Q: The target is a head-tail adaptor protein from Staphylococcaceae, with this sequence: MMTMTHLINKMNQVIEFQEKKRINDKGIVKESYETVFKAYAHIDTVWAKDYQTAVSSGTQNRVKFTIRFVPVEITNKMHIQFKGQTYEIKEVFPDYTNHEVISIMAEQVGL

The starting minibinder is: GEDGISFTLSPDELKEYIQDLKNQDENDEFFQVAVSQLEYLKKKYNISSELIRKALQEFADDPDIDSSKFFNELLEVIIKDQ

Co-folded model of the target and the binder:
């Protein structure tokens, strides 16, 4: 089992959290996702460990992002931007007891 | 107000202040991440610049504090004053 210190040291990738913004452009409402904050993350992909099985089952685009706890409600209405790819957040597991990490299950958009 | 002293911190001022206290070897990306989270928290919880500056001063006065402790202390200040 990875210790908390070891997990924090592996949070070396920057990801961007995005929220949907509504813009009134001359009476026409438009929506787009915009970055609202960034975080360091550890990234764990199922397909990196078992790509053939993930492709066959349709789970090859699933990613787990683990970040340090922040006092922000992260919801499945947000997207994550990472290395030019957009991920839809599916589930969020914050550690409300110890305020150590937040685990986020996400899927890449368009797969 | 206390007009003889700036109470507004820009992202660059925050970065410079933290670097002066934490040694110059921290990478710029860390400070960009820290600033993005601080600005989002300030907006989301409608936190005054005065409260943010007070929290940063307590951080600056502690020679043993690191970046993870800084955000945890800031979180506690935000929650306590909400």
């Amino acid at each position: 089992m990875m210790t908390m210190t070891h997990l924090i040291n592996k949070m070396n990738q920057v990801i961007e959290f995005q929220e949907k913004k509504r813009i009134n452009d001359k009476g026409i409402v438009k929506e787009s996702y915009e970055t609202v904050f960034k975080a360091y993350a550890h990234i764990d992909t199922v397909w990196a460990k078992d790509y053939q099985t993930a492709v066959s089952s349709g789970t090859q685009n699933r990613v787990k992002f683990t970040i340090r706890f922040v006092p922000v409600e992260i919801t499945n209405k947000m997207h994550i931007q990472f290395k030019g790819q957009t991920y839809e957040i599916k589930e969020v597991f914050p550690d409300y007891t110890n305020h150590e990490v937040i685990s986020i299950m996400a899927e890449q958009v368009g797969l | 107000g206390e007009d003889g002293i700036s109470f507004t911190l820009s992202p660059d001022e925050l970065k410079e202040y933290i670097q002066d206290l934490k040694n110059q070897d921290e990478n710029d990306e860390f400070f960009q991440v820290a600033v993005s989270q601080l600005e989002y928290l300030k907006k989301k919880y409608n936190i005054s610049s005065e409260l943010i500056r007070k929290a940063l001063q307590e951080f600056a006065d502690d020679p043993d504090i690191d970046s993870s402790k800084f955000f945890n202390e800031l979180l506690e200040v935000i929650i306590k004053d909400q």

A: All structures and outcomes here are computed predictions, and none has been checked by experiment.

Q: The first round is Q37W. The binder's Gln37 hydrogen-bonds to the backbone of target Lys38. Does tryptophan make the binder stickier?

A: No, it is predicted to be less sticky, and the complex cannot be modelled reliably. A bulky indole probably cannot reproduce the bond that the slender amide makes.

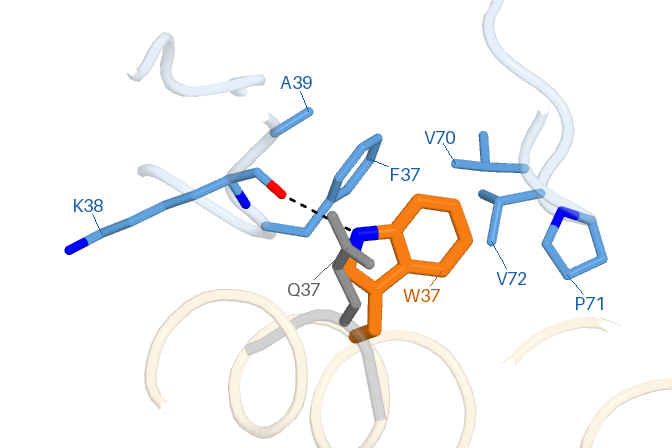
Q37W near target Phe37 and Lys38, with the old side chain gray, the new one orange and target residues blue. Each close-up shows one of several predicted models, with close polar atoms joined by dashes; the discussion ignores those that don't recur across predictions.

Q: The binder's Tyr40, on helix 2, hydrogen-bonds to target Glu19 and rests against Glu19, Val36, Phe37 and Val72. Would Y40N bind better or worse than the parent, the best design so far?

A: Worse, by prediction, with no dependable placement on the target. Asparagine is probably too short to cover that hydrophobic patch and reach the glutamate.

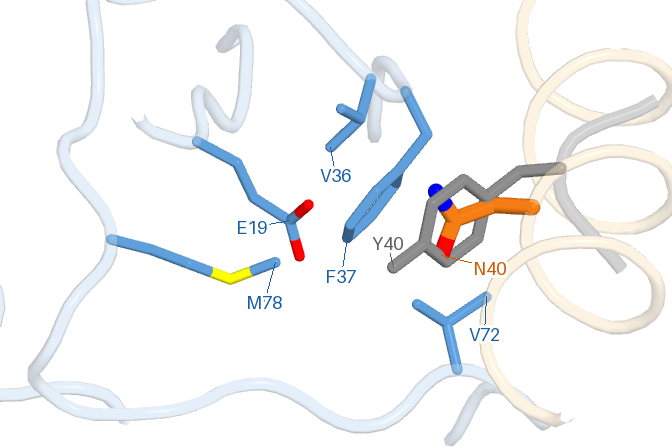
Y40N with target Glu19, Val36, Phe37 and Val72.

Q: The binder's Ser36 lies against target Phe37 and hydrogen-bonds to the Lys38 backbone. Any binding benefit from S36Q?

A: None; it is a predicted liability, and the binding arrangement becomes uncertain. Glutamine can form hydrogen bonds, but may be too long this close to the target's strand.

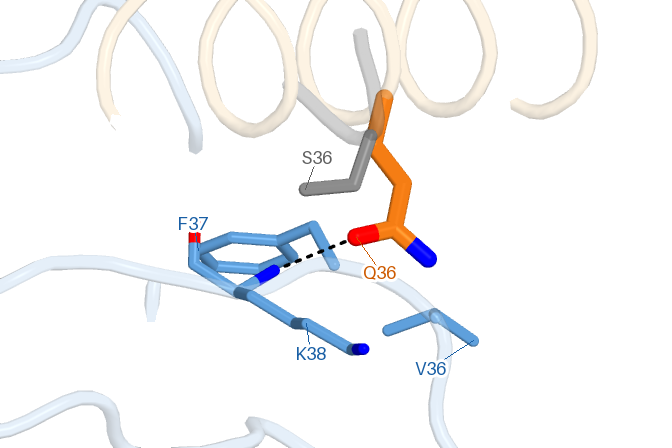
S36Q beside target Val36, Phe37 and Lys38.

Q: What would you expect from S36N/L41F? It replaces that same serine along with the binder's Leu41, which touches target Pro71 and Val72.

A: Expect weaker binding, likely. No trustworthy complex emerges. Both side chains grow and either could crowd the interface, but their effects cannot be separated.

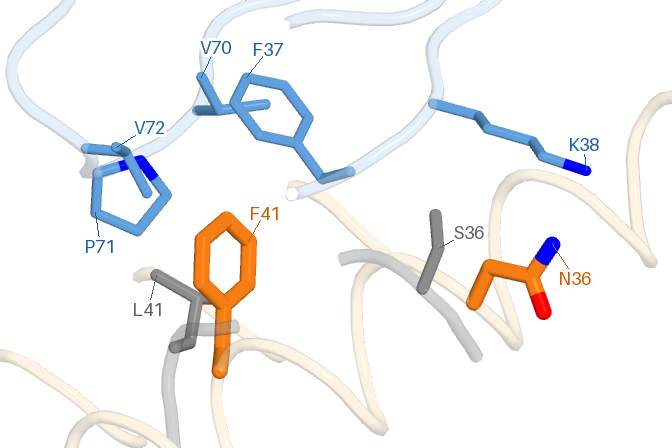
S36N/L41F with target Phe37, Lys38, Pro71 and Val72.

Q: F30V/Y40H changes the tyrosine by target Glu19 and also the binder's Phe30, which contacts the target's own Tyr40 through packing and a backbone hydrogen bond. Does it gain or lose affinity?

A: It loses predicted affinity, and its position is unresolved. Valine gives up an aromatic surface and histidine is shorter and more polar than tyrosine, so either could be responsible.

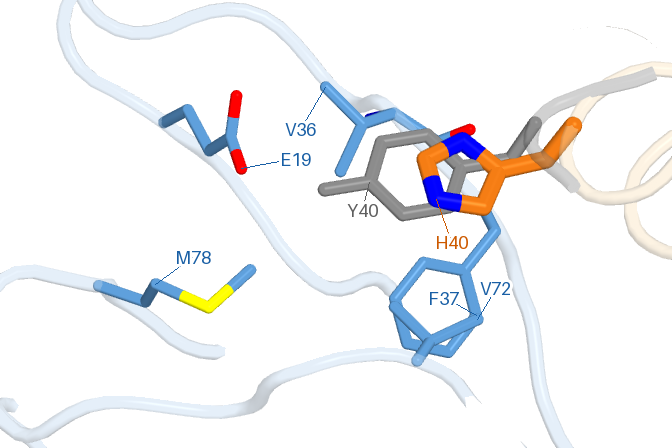
Y40H among target Glu19, Val36, Phe37 and Val72.

Q: Does L41N alone, replacing the binder's leucine against target Pro71 and Val72, make it stickier?

A: No, less sticky in the prediction, with no clear docking arrangement. Asparagine is near leucine in size, which suggests that this loop of the target needs a nonpolar partner.

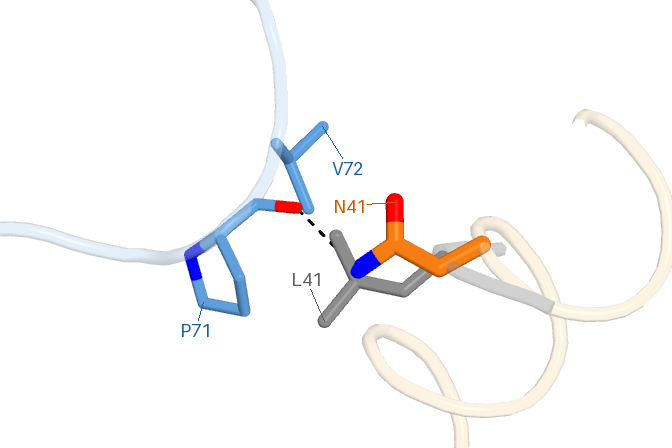
L41N opposite target Pro71 and Val72.

Q: Y40Q/L75F replaces the binder's tyrosine over target Phe37 and its Leu75, a helix 4 residue with no lasting target contact. Better or worse than the parent?

A: It is predicted to be worse, and the contacts cannot be read reliably. Losing the tyrosine ring is a plausible cause, though the added phenylalanine could also disturb the binder's fold.

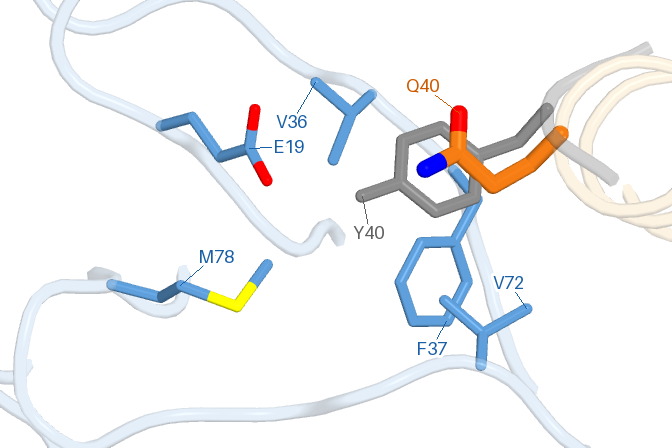
Y40Q near target Glu19, Phe37 and Val72.

Q: Any benefit from Y40L, putting a purely hydrophobic side chain where the binder's tyrosine meets target Val36, Phe37 and Val72?

A: None. It is a computed liability, without a convincing bound structure. Hydrophobicity alone seems insufficient, as leucine lacks both the flat ring and the hydroxyl for target Glu19.

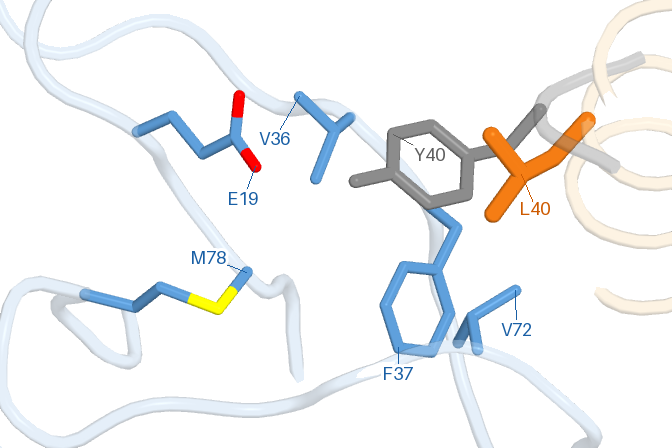
Y40L with target Glu19, Val36, Phe37 and Val72.

Q: What would you expect from S36A/S68V? The binder's Ser36 bonds to the target's Lys38 backbone, while its Ser68, on helix 4, has no persistent target contact.

A: Expect weaker binding, with the placement in doubt. Alanine is small but has no hydroxyl, so the lost hydrogen bond may matter, although the valine could contribute too.

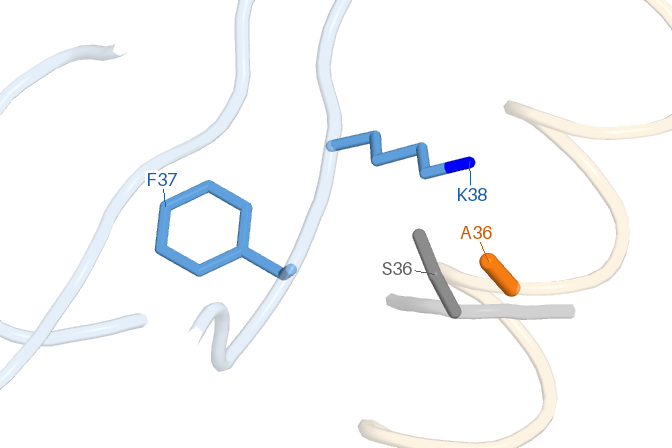
S36A next to target Phe37 and Lys38.

Q: L41H/S68G changes that same noncontacting Ser68 and the binder's leucine on target Pro71 and Val72. Does it gain or lose affinity?

A: It loses affinity in the prediction, and no reliable complex forms. Histidine brings polarity to a nonpolar contact and glycine can loosen a helix; either might explain it.

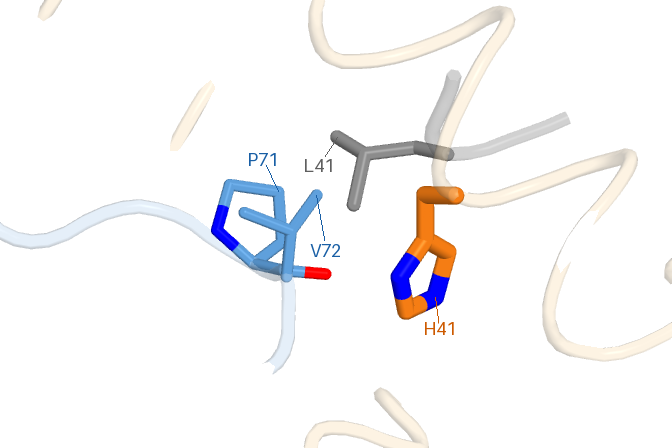
L41H facing target Pro71 and Val72.

Q: Does Y40E, replacing the binder's hydrogen-bond partner for target Glu19, make it stickier?

A: No, it is modelled as less sticky, with an uncertain orientation. Beyond removing the ring, it would probably set a negative charge beside Glu19 and against hydrophobic side chains.

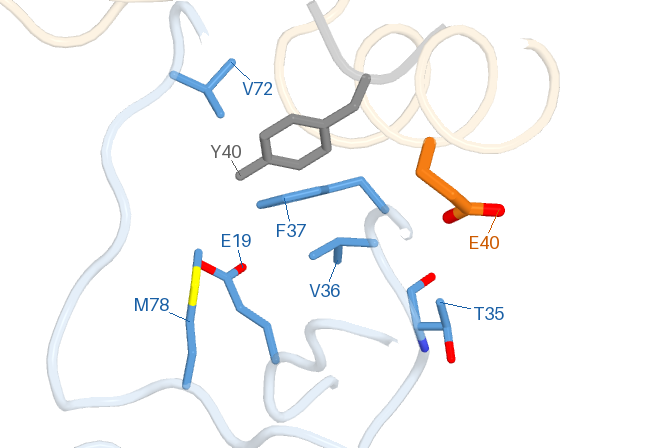
Y40E near target Glu19, Val36, Phe37 and Val72.

Q: Would S36L bind better or worse, with leucine replacing the binder's serine at target Phe37 and Lys38?

A: Worse than the parent, by prediction, and without a credible docked structure. Leucine adds bulk and cannot replace the hydroxyl's bond. Taken with the other replacements, this suggests the site wants both small size and hydrogen bonding.

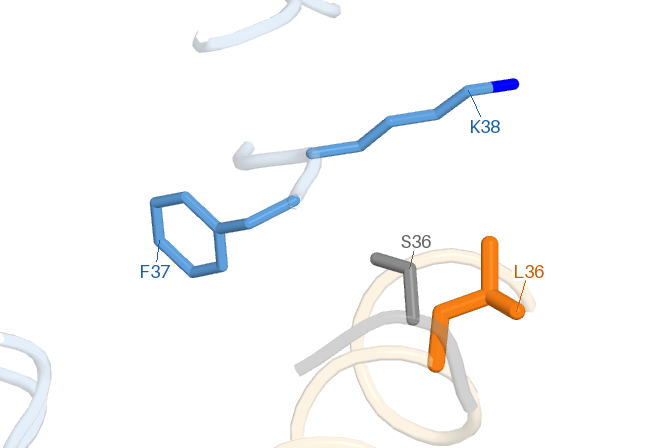
S36L beside target Phe37 and Lys38.

Q: The binder's Asp20, on helix 1, makes no steady contact with the target. Any benefit from D20S?

A: Yes, a predicted benefit, and this becomes the parent. Ser20 only grazes target Arg68, which does little to explain the gain. Removing a charge may help helix 1 settle near the target, but that is speculation.

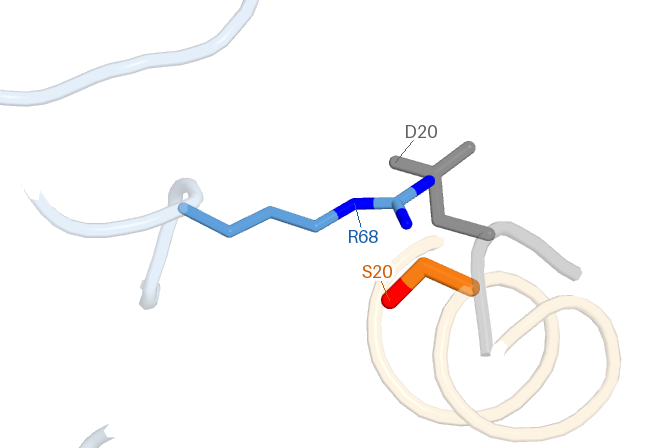
D20S near target Arg68, with the old binder laid onto the new pose.

Q: What would you expect from V33L/Y40S on this parent? The binder's Val33 nestles against target Val14, Lys38, Ala39 and Tyr40, and its own Tyr40 spans target Glu19 to Val72.

A: Expect much weaker binding, with no dependable structure for the complex. Serine likely leaves the tyrosine's patch uncovered, so the leucine's own effect cannot be judged.

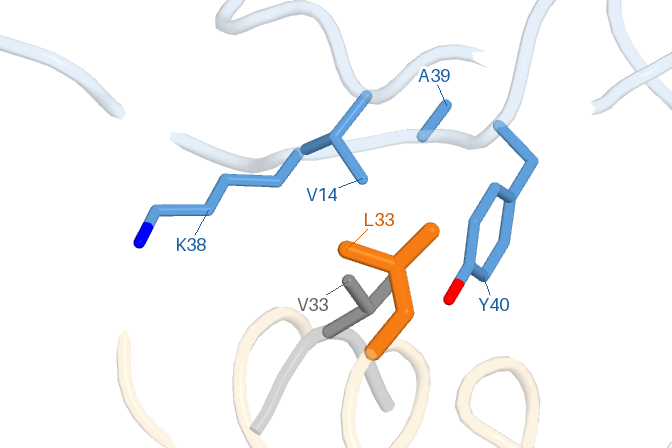
V33L with target Val14, Lys38, Ala39 and Tyr40.

Q: Does V33I, in that same site around target Val14 and Ala39, gain or lose affinity?

A: It gains a great deal of predicted affinity and is carried forward. Ile33 touches the same target residues, probably filling the space better with an extra carbon while keeping valine's branching. The binder's Glu29 now contacts and hydrogen-bonds to target Tyr40, while its Phe30 loses the backbone bond to that residue.

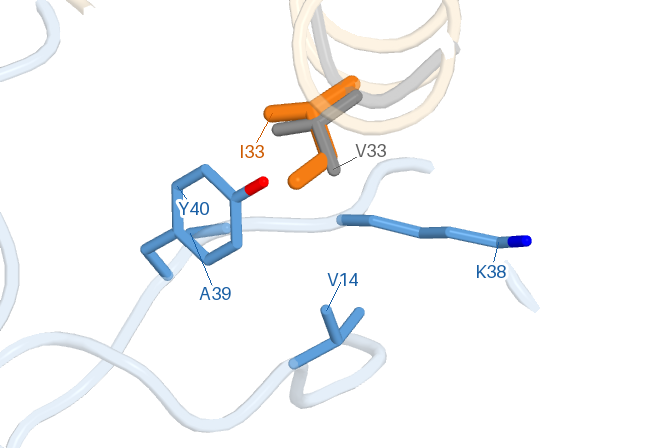
V33I against target Val14, Lys38, Ala39 and Tyr40.

Q: With Ile33 in place, does Y40A make the binder stickier? It trims the side chain that meets target Glu19, Val36, Phe37 and Val72.

A: No, it is predicted to be far less sticky, and its placement is unreliable. A methyl group apparently cannot stand in for the tyrosine, even in this improved parent.

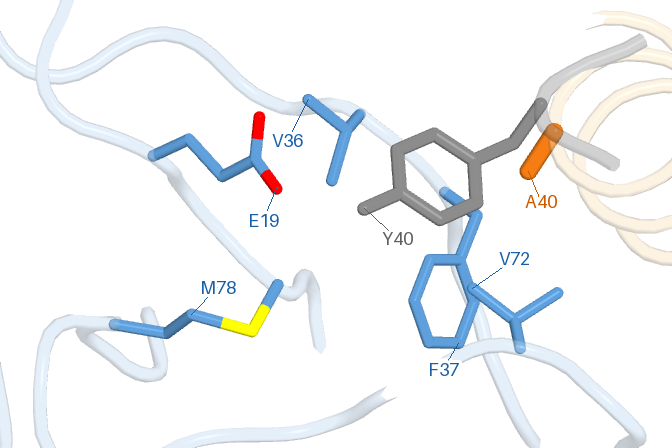
Y40A with target Glu19, Val36, Phe37 and Val72.

Q: In N23D/E26L, the binder's Asn23 on helix 1 only brushes target Arg68, and its loop residue Glu26 has no steady target contact. Better or worse?

A: Better than the parent, by prediction, and both mutations are kept. Asp23 forms a salt bridge with target Arg68, while the binder's Gln24 stops touching that arginine. Leu26 still has no stable target contact. The charge pair is a plausible reason, but neither mutation is tested alone.

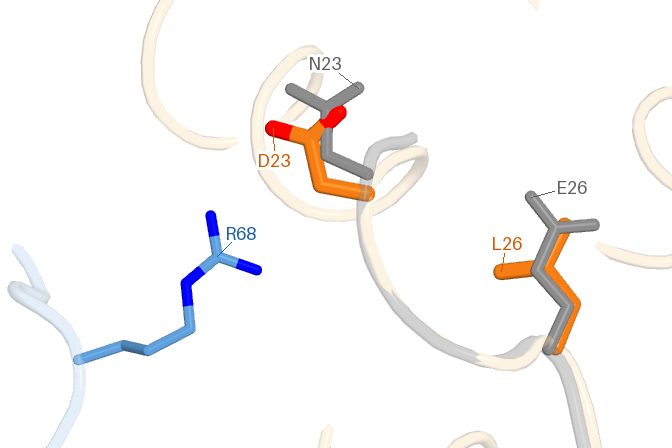
N23D/E26L with target Arg68.

Q: Any benefit from Y40V in this parent, where the binder's tyrosine still bonds to target Glu19 and covers Val36, Phe37 and Val72?

A: None; it is a predicted liability and is dropped. Val40 keeps touching target Phe37 and Val72 but loses Glu19 and Val36. The binder's Lys44 gains a salt bridge to Glu19 and its Phe7 meets target Pro71. Its Tyr45 touches target Val72 but gives up a hydrogen bond to the Pro71 backbone. These adjustments seemingly cannot make up for the tyrosine.

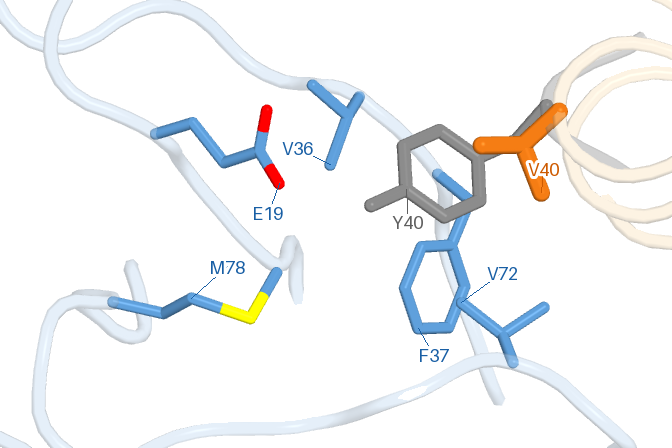
Y40V among target Glu19, Val36, Phe37 and Val72.

Q: What would you expect from N27D/L41I? The binder's Asn27, in a loop, lightly touches target Tyr40, and its Leu41 sits against target Pro71 and Val72.

A: Expect roughly unchanged binding, so the parent stays. Asp27 remains at the fringe of target Tyr40, and Ile41 keeps leucine's contacts. A similarly sized aliphatic side chain appears acceptable there.

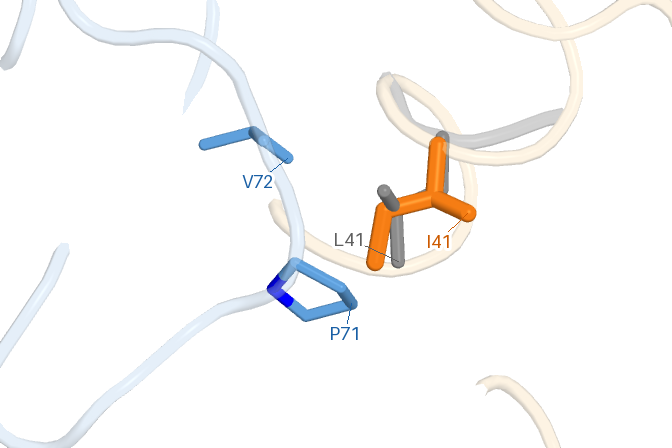
L41I against target Pro71 and Val72.

Q: Which design is best overall?

A: The one carrying D20S/N23D/E26L/V33I, which is predicted to bind far better than the start, with a confidently modelled interface. Its sequence is: GEDGISFTLSPDELKEYIQSLKDQDLNDEFFQIAVSQLEYLKKKYNISSELIRKALQEFADDPDIDSSKFFNELLEVIIKDQ

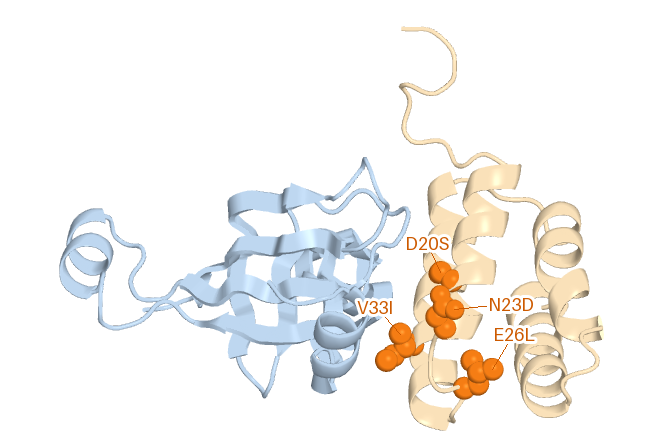
The whole final complex, with the target pale blue, the binder pale orange and the side chains that differ from the start as orange spheres.

Q: What does this target want from a binder?

A: The predictions favor a helix laid along the target's strand from Val36 to Tyr40. On the binder, they favor isoleucine over valine at 33, small hydrogen-bonding serine at 36 and glutamine at 37, the last two bonding to the target's Lys38 backbone. Binder position 40 wants tyrosine, which combines a ring for the hydrophobic patch with a hydroxyl for target Glu19. Position 41 suits leucine, or apparently isoleucine, against target Pro71 and Val72.

Around that core, the binder's Glu29 and Phe30 meet target Tyr40, and its Leu9, Tyr17 and Tyr45 gather at target Pro71. On helix 1, Glu16 hydrogen-bonds to target His99, and Ser20 makes a backbone hydrogen bond with target Arg68. The predictions favor that serine over aspartate, and probably an acid at 23 to pair with the arginine.

They disfavor bulk at binder positions 36 and 37, polar side chains at 41, and every replacement tried for the binder's Tyr40.